A minibinder against Mycobacterium tuberculosis phosphoribosylglycinamide formyltransferase

The starting design is a 91-residue minibinder that lays its strands and loops across an arginine-rich, largely looped surface of Mycobacterium tuberculosis phosphoribosylglycinamide formyltransferase. All structures and binding outcomes here are computed predictions, and none has been measured in an assay.

Target sequence: MQEPLRVPPSAPARLVVLASGTGSLLRSLLDAAVGDYPARVVAVGVDRECRAAEIAAEASVPVFTVRLADHPSRDAWDVAITAATAAHEPDLVVSAGFMRILGPQFLSRFYGRTLNTHPALLPAFPGTHGVADALAYGVKVTGATVHLVDAGTDTGPILAQQPVPVLDGDDEETLHERIKVTERRLLVAAVAALATHGVTVVGRTATMGRKVTIG

Starting design: GDDDDPKLLRKFKAAKVTFFLTEFRGKVELDAFSDDPDQPRPNFEVELDGDVDGPYTLSYEFFNTPDGDEIKKKDFDDAEDLIAFAKTLAQ

Computed backbone of the complex, before any changes:
Amino acid sequence: MQEPLRVPPSAPARLVVLASGTGSLLRSLLDAAVGDYPARVVAVGVDRECRAAEIAAEASVPVFTVRLADHPSRDAWDVAITAATAAHEPDLVVSAGFMRILGPQFLSRFYGRTLNTHPALLPAFPGTHGVADALAYGVKVTGATVHLVDAGTDTGPILAQQPVPVLDGDDEETLHERIKVTERRLLVAAVAALATHGVTVVGRTATMGRKVTIG
Amino acid sequence: GDDDDPKLLRKFKAAKVTFFLTEFRGKVELDAFSDDPDQPRPNFEVELDGDVDGPYTLSYEFFNTPDGDEIKKKDFDDAEDLIAFAKTLAQ
């Protein structure tokens, strides 16, 4: 029997959010992480000037910036982002529209504790064109997936999924916007579940003791 | 709203890579995405620095070089020279 990876409960969990863009997932986490929600955003890491950094500053959450150009190599950048993230002592890391590849130093330090979302029902339609690919294939149901980050692209153990219908007349924009609503809600629910219950991973199967649902 | 989002300046393709040149608060960025369903990421990474009217510095790195991981830099005075060079990275 393969030895399980165990990630203990961490509530109230310290979250670091990594972002490169508009920050809509970050905003959803900030809005949700109040009151009795079992986590708080303690820092936001970015790789560029972006709206997510402004959102964090407006919420009085520390921002750290790790630019590719400031380092002699991607390996040096990997060390730097790992150290900058670890300095905030996170229980969980959320990759929320983060455009840089997380390297082996980061993954070694935060495996089992780093989450990402994907706008498809993985394993279907991985990669940057998941919405367009689902639409082009003609599926009637797509969705959102929250998964643990591993060394591959969209390949880590799945924590939660929620279906989203493809409607007649959808184009990429209308479908993506429908998925984004679900994606934000699913991420908020998955973070709460992971913080409250932890997770056990055996092979590719992640078990949190209770299903993550929205709606 | 929409004024808070990056503005698309140019979208261009070379080989199986689509590039987006964008502007946020007067600063530019370049992002490269794989169009290859069998390769979810390009074999290089880029970062662009500069003002919307230039000059620009492109930082880039190929993953599969014999010299290992090294971030290289190249300066450009105008966007067309930048775009032409970026296309060569996808080749």

At the centre, binder strand 4 meets target R67, L68, A69 and R100 through acidic side chains and backbone hydrogen bonds. Nearby, binder I71 rests against target L68, P72 and S73. Binder F24 covers the target's E49 to R51 stretch and E54, while binder F33 lies against target M99 and T128.

Round 1. With R41→Q, F63→D and I71→V, all in loops, the binder ranks worse than the starting design, which is kept. Q41 preserves the contacts with target I101 and T153, and V71 keeps those of isoleucine. D63, however, loses the phenylalanine's packing against target R74 and I101, making it the likeliest cause, though it is not tested alone.

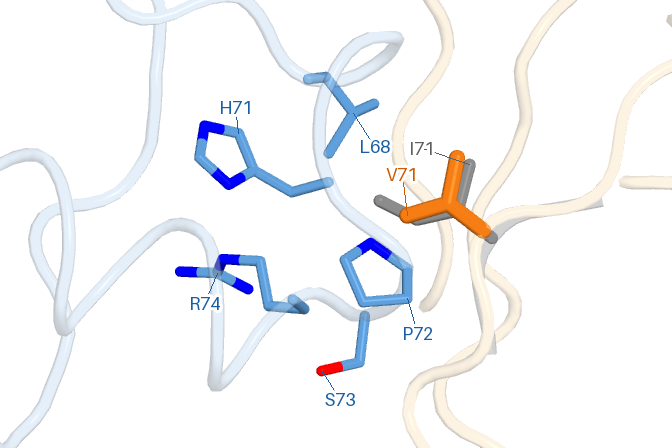
Binder I71→V beside target L68, H71, P72 and S73, with the old side chain gray, the new one orange and target residues blue. These views use one predicted model apiece and draw its polar contacts as dashes; the text counts only contacts that most of the models share.

Round 2. D49→Q on strand 4 and D69→N in a loop rank far higher together, and both are carried forward. Q49 gives up a salt bridge to target R67, while N69 removes a negative charge that sat near target D75. Neither amide makes much contact, so relief of repulsion is a plausible explanation, but their contributions cannot be separated.

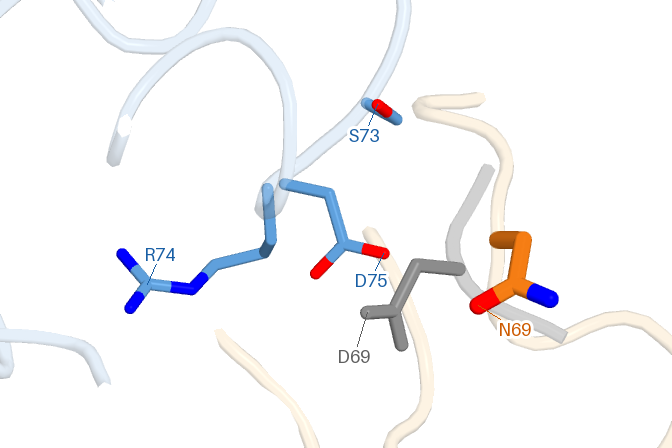
Binder D69→N near target S73, R74 and D75.

Round 3. For E47→Y on strand 4 with I71→S, the predicted effect is strongly negative, and both are dropped. The glutamate made a salt bridge to target R67 and hydrogen bonds to the backbone of L68 and A69; tyrosine still packs there but hydrogen-bonds only to R67. Small, polar S71 keeps its backbone bond to target P72 and loses the surrounding packing. Either loss could be responsible.

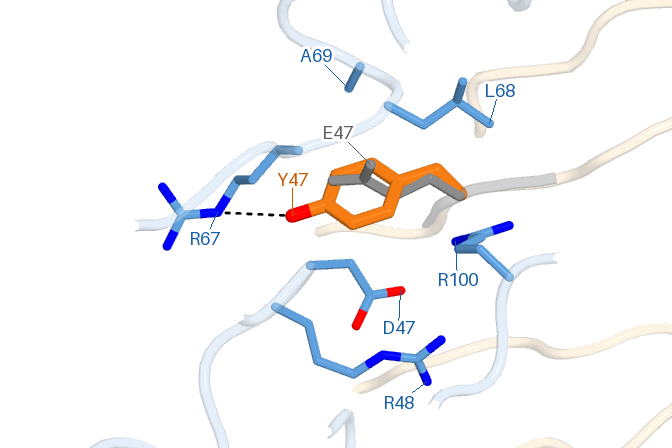
Binder E47→Y among target R67, L68, A69 and R100.

Round 4. R25→N in a loop, V46→L on strand 4 and E61→Y on strand 5 rank slightly better, giving the best design so far. N25 trades a salt bridge with target E54 for a hydrogen bond and removes a positive charge near target R51, which may help. L46 keeps the backbone bond to target R100. Y61 lies against target R74 without glutamate's bond to its backbone, while binder N69 gains one there.

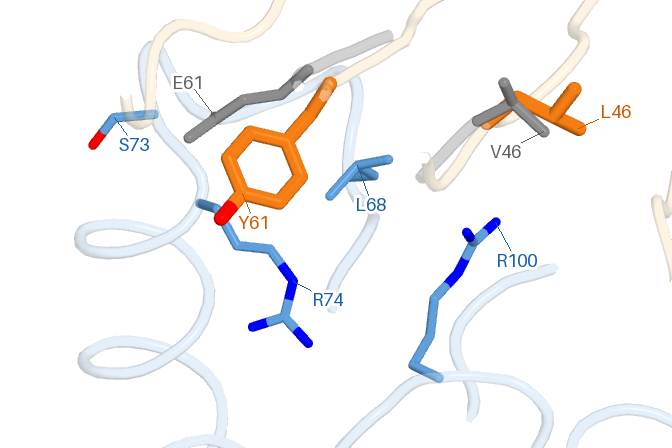
Binder E61→Y and V46→L with target L68, R74 and R100.

Round 5. L46→P and the loop substitution E70→V leave the ranking about the same and are not kept. Proline maintains the backbone bond to target R100; since it has no amide hydrogen, that bond presumably uses its carbonyl. Position 70 only grazes target P72 and S73 with either side chain.

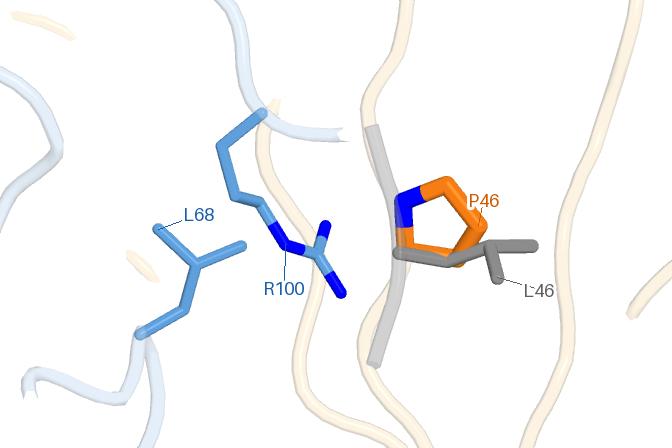
Binder L46→P beside target L68 and R100.

Round 6. Pairing L46→P with Y61→F has a neutral predicted effect, so the best design so far stands. The backbone bond to target R100 again survives, and F61 rests against target L68 and R74. The tyrosine hydroxyl therefore appears dispensable.

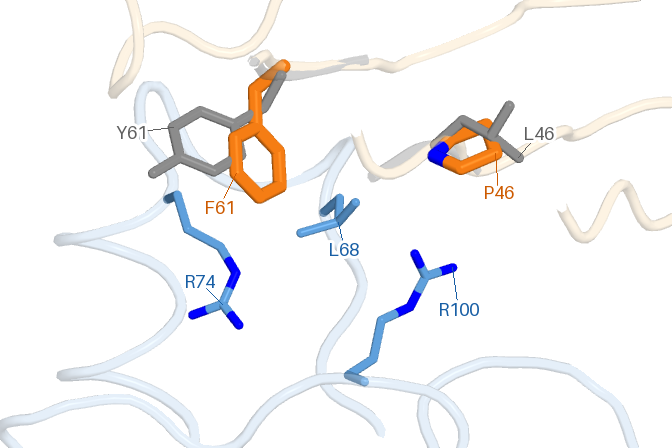
Binder Y61→F and L46→P with target L68, R74 and R100.

Round 7. E47→D with I71→V ranks about level, and neither is adopted. The shorter acid still reaches target R67 and the backbone of L68 and A69, and adds a salt bridge to R100. Valine loses touch with target H71 but holds L68, P72 and S73. Both seem to preserve the essential chemistry.

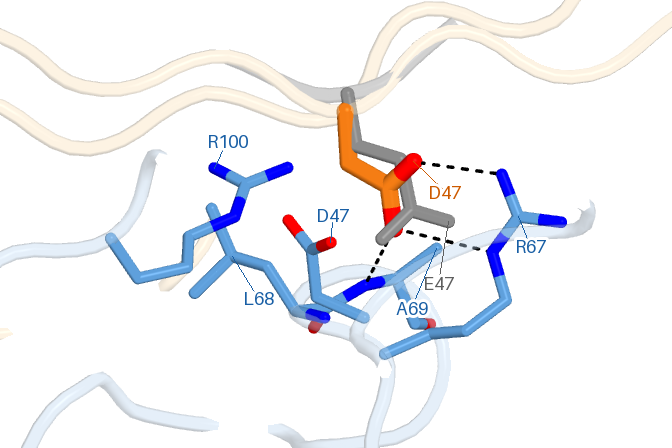
Binder E47→D among target R67, L68, A69 and R100.

Round 8. Combining R41→H with E47→D ranks slightly higher, and both enter the best design so far. Histidine lies against target I101 as arginine did, and D47 retains glutamate's polar contacts. Binder L48 gains a backbone bond to target R67, and binder Q49 meets target A69. Strand 4 may sit more snugly, but the L48 bond also appears in round 7, so the contacts do not fully explain the gain.

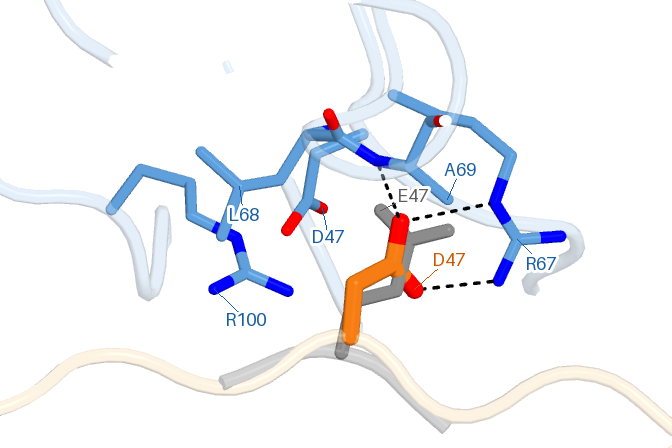
Binder E47→D with target R67, L68 and A69.

Round 9. The reversions L46→V and D47→E make little difference to the ranking and are set aside. V46 bonds to target R100 through its backbone as before. E47 keeps the hydrogen bonds to target L68 and A69 but lacks the R67 salt bridge, suggesting that this bridge is not essential.

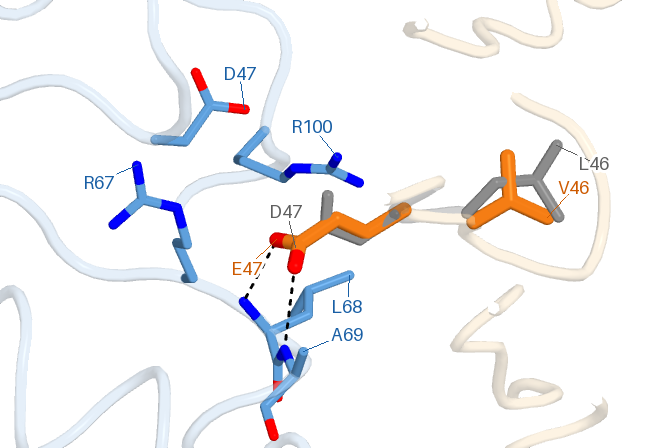
Binder D47→E and L46→V near target R67, L68, A69 and R100.

Round 10. D31→Q on strand 3, I71→Y and K73→Y on strand 6 rank far lower and are discarded. Previously, D31 paired with target R48, I71 nestled between target L68 and the H71 to S73 loop, and K73 bonded to the backbone of target A69. The altered binder cannot be placed reliably, so its contacts offer no explanation. Crowding by the rings and loss of the salt bridge are only possibilities.

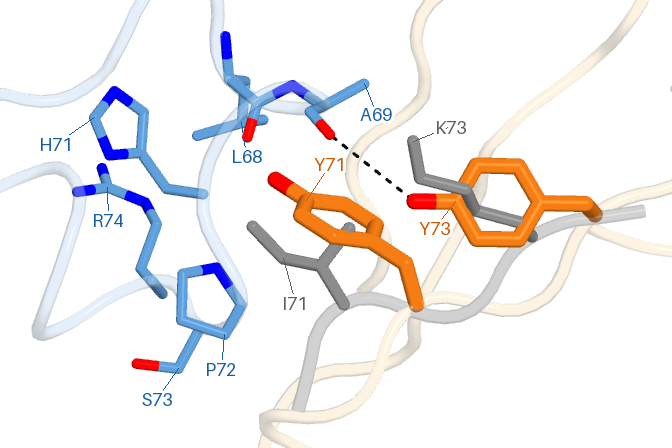
Binder I71→Y and K73→Y with target L68, A69, P72 and S73.

Round 11. The predicted effect of S59→A on strand 5 with I71→V is negligible, and the design stays as it is. Alanine touches target A69 just as serine does, so the hydroxyl seems unnecessary. Valine again keeps all of isoleucine's contacts except target H71.

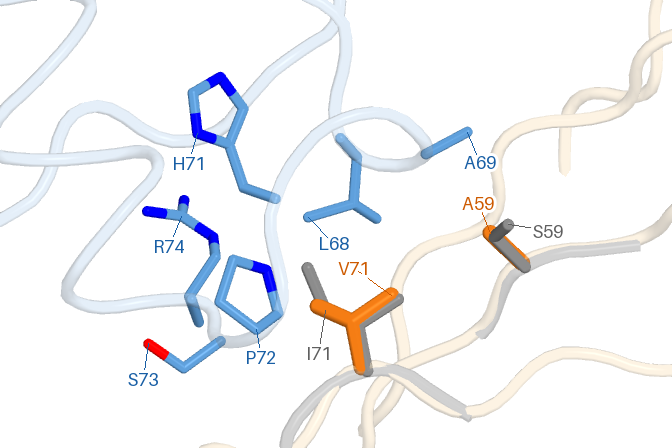
Binder I71→V and S59→A beside target L68, A69, H71 and P72.

Round 12. E29→S on strand 3 and P40→N in a loop rank much the same and are not retained. Serine settles against target R48, which glutamate only brushed, and asparagine takes over proline's contact with target T153. Neither original side chain appears critical.

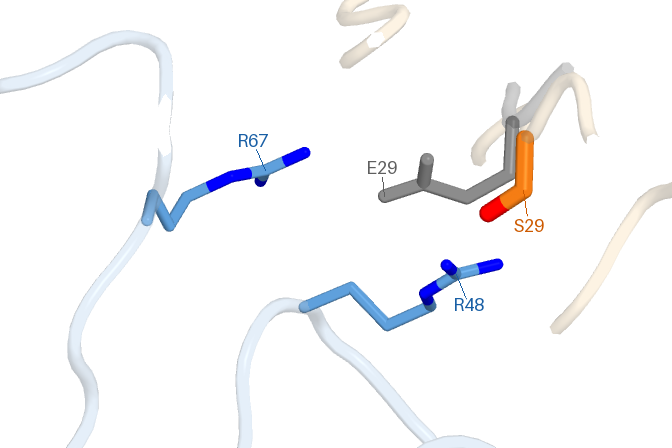
Binder E29→S near target R48 and R67.

Round 13. With E29→D, S34→Q and S59→W, the ranking is essentially unchanged, and none is kept. On strand 3, D29 stays at the fringe of target R48, and Q34 loses the backbone bond to target H129. W59 adds a hydrogen bond to the backbone of target A69, and binder D3 gains a salt bridge to target R51. These gains and losses may cancel, or each may matter little.

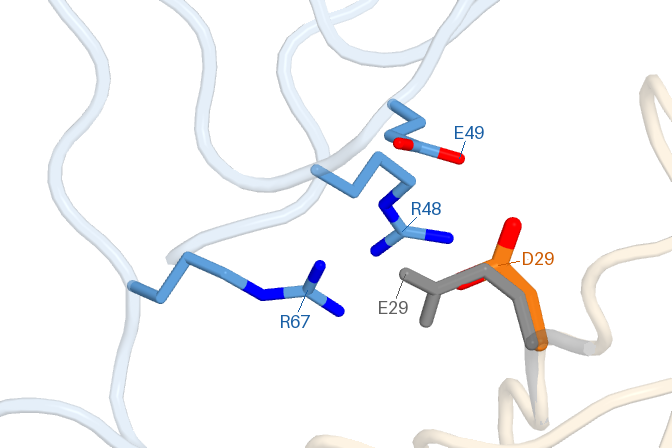
Binder E29→D near target R48, E49 and R67.

Round 14. D31→I, I71→L and K73→S rank worse than the best design so far and are dropped. I31 exchanges the salt bridge to target R48 for nonpolar contact with M99. L71 keeps its backbone bond, but its side chain leaves target H71, P72 and S73, touching only L68 and A69. Binder S73 appears too short to reach the backbone of target A69. Any of these losses could contribute.

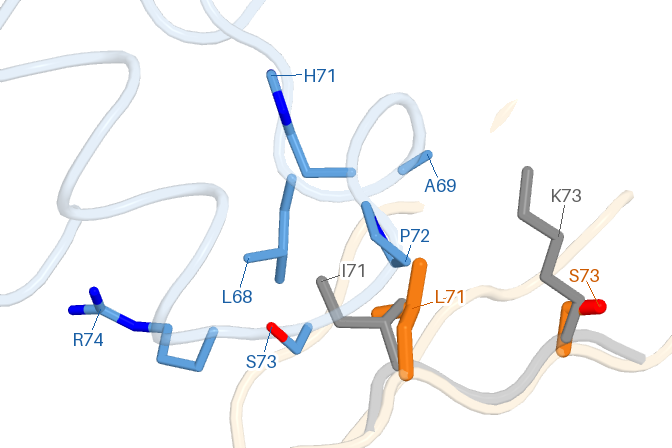
Binder I71→L and K73→S with target L68, A69, H71, P72 and S73.

Round 15. For F24→E on strand 2 with Y61→W, the predicted effect is negative, and neither is carried forward. Phenylalanine spanned target E49, C50, R51 and E54, whereas glutamate touches only R51 and may be ill suited to its acidic neighbours. W61 stays against target R74 but loses tyrosine's hydrogen bond to it and the contact with target L68, so the cost may be shared.

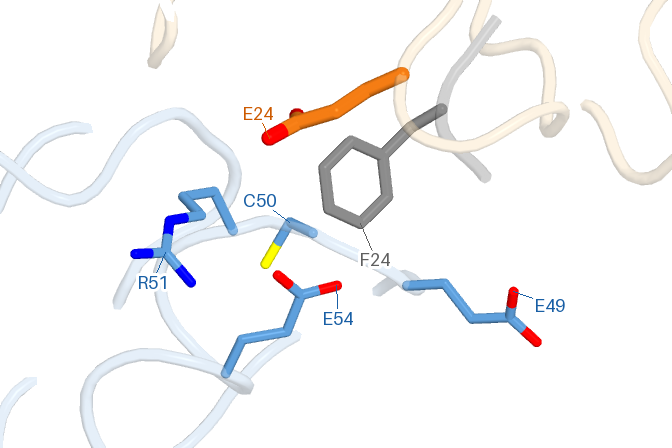
Binder F24→E beside target E49, C50, R51 and E54.

Round 16. With E29→M on strand 3 and D47→E on strand 4, the binder ranks about the same, so the best design so far is unchanged. Methionine rests against target R48, which glutamate only grazed. E47 keeps the salt bridge to target R67 and the hydrogen bonds to the backbone of L68 and A69. Binder L48 loses its backbone bond to target R67, while binder E45 gains a salt bridge to target R100. Either acid again seems to suit position 47, and closer contact at 29 appears to add little.

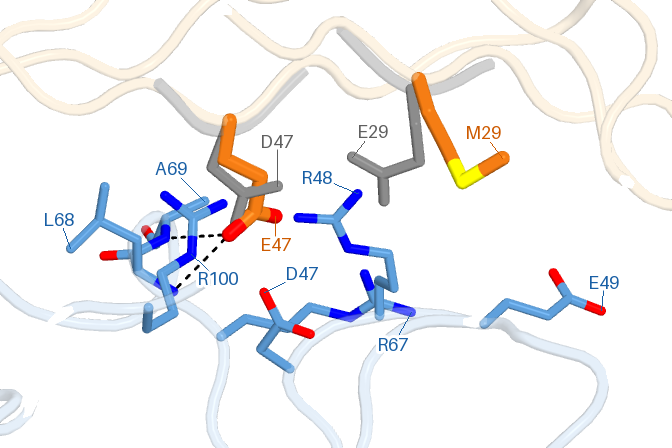
Binder D47→E and E29→M with target R48, R67, L68 and A69.

The best design overall comes from round 8 and carries R25→N, R41→H, V46→L, E47→D, D49→Q, E61→Y and D69→N. It ranks far better than the start, and its interface is predicted with confidence.

Final design: GDDDDPKLLRKFKAAKVTFFLTEFNGKVELDAFSDDPDQPHPNFELDLQGDVDGPYTLSYYFFNTPDGNEIKKKDFDDAEDLIAFAKTLAQ

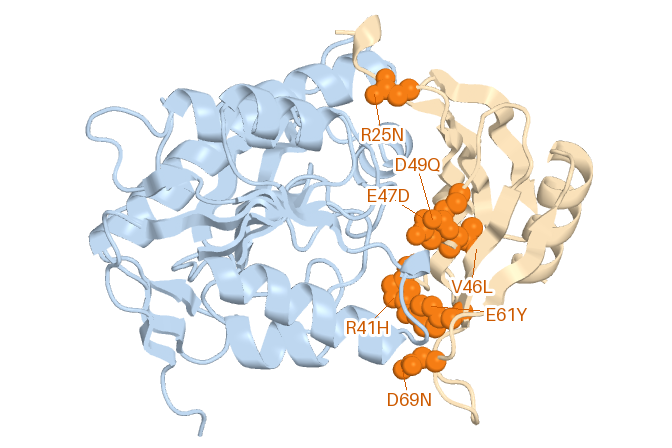
The final complex, with the target pale blue, the binder pale orange and side chains that differ from the start as orange spheres.

The predictions favor a binder with aspartate or glutamate at position 47, accepting hydrogen bonds from the backbone of target L68 and A69, and isoleucine or valine at 71, filling the space beside target P72. They also favor neutral amides at binder 49 and 69, which together give the largest gain, and perhaps at 25. Although the site is rich in arginine, local charge seems to matter: an acid beside target D75 is best avoided.

The higher-ranking designs keep phenylalanine at binder 24 and 63, tyrosine or phenylalanine at 61, aspartate at 31 facing target R48, and lysine at 73 reaching target A69. Binder positions 29, 40, 46, 59 and 70 tolerate the alternatives tried. Because every round combines substitutions, these preferences remain inferences. On that footing, the predictions argue against acids at binder 24 or 63, tyrosine at 47, serine, leucine or tyrosine at 71, and giving up D31 and K73 together.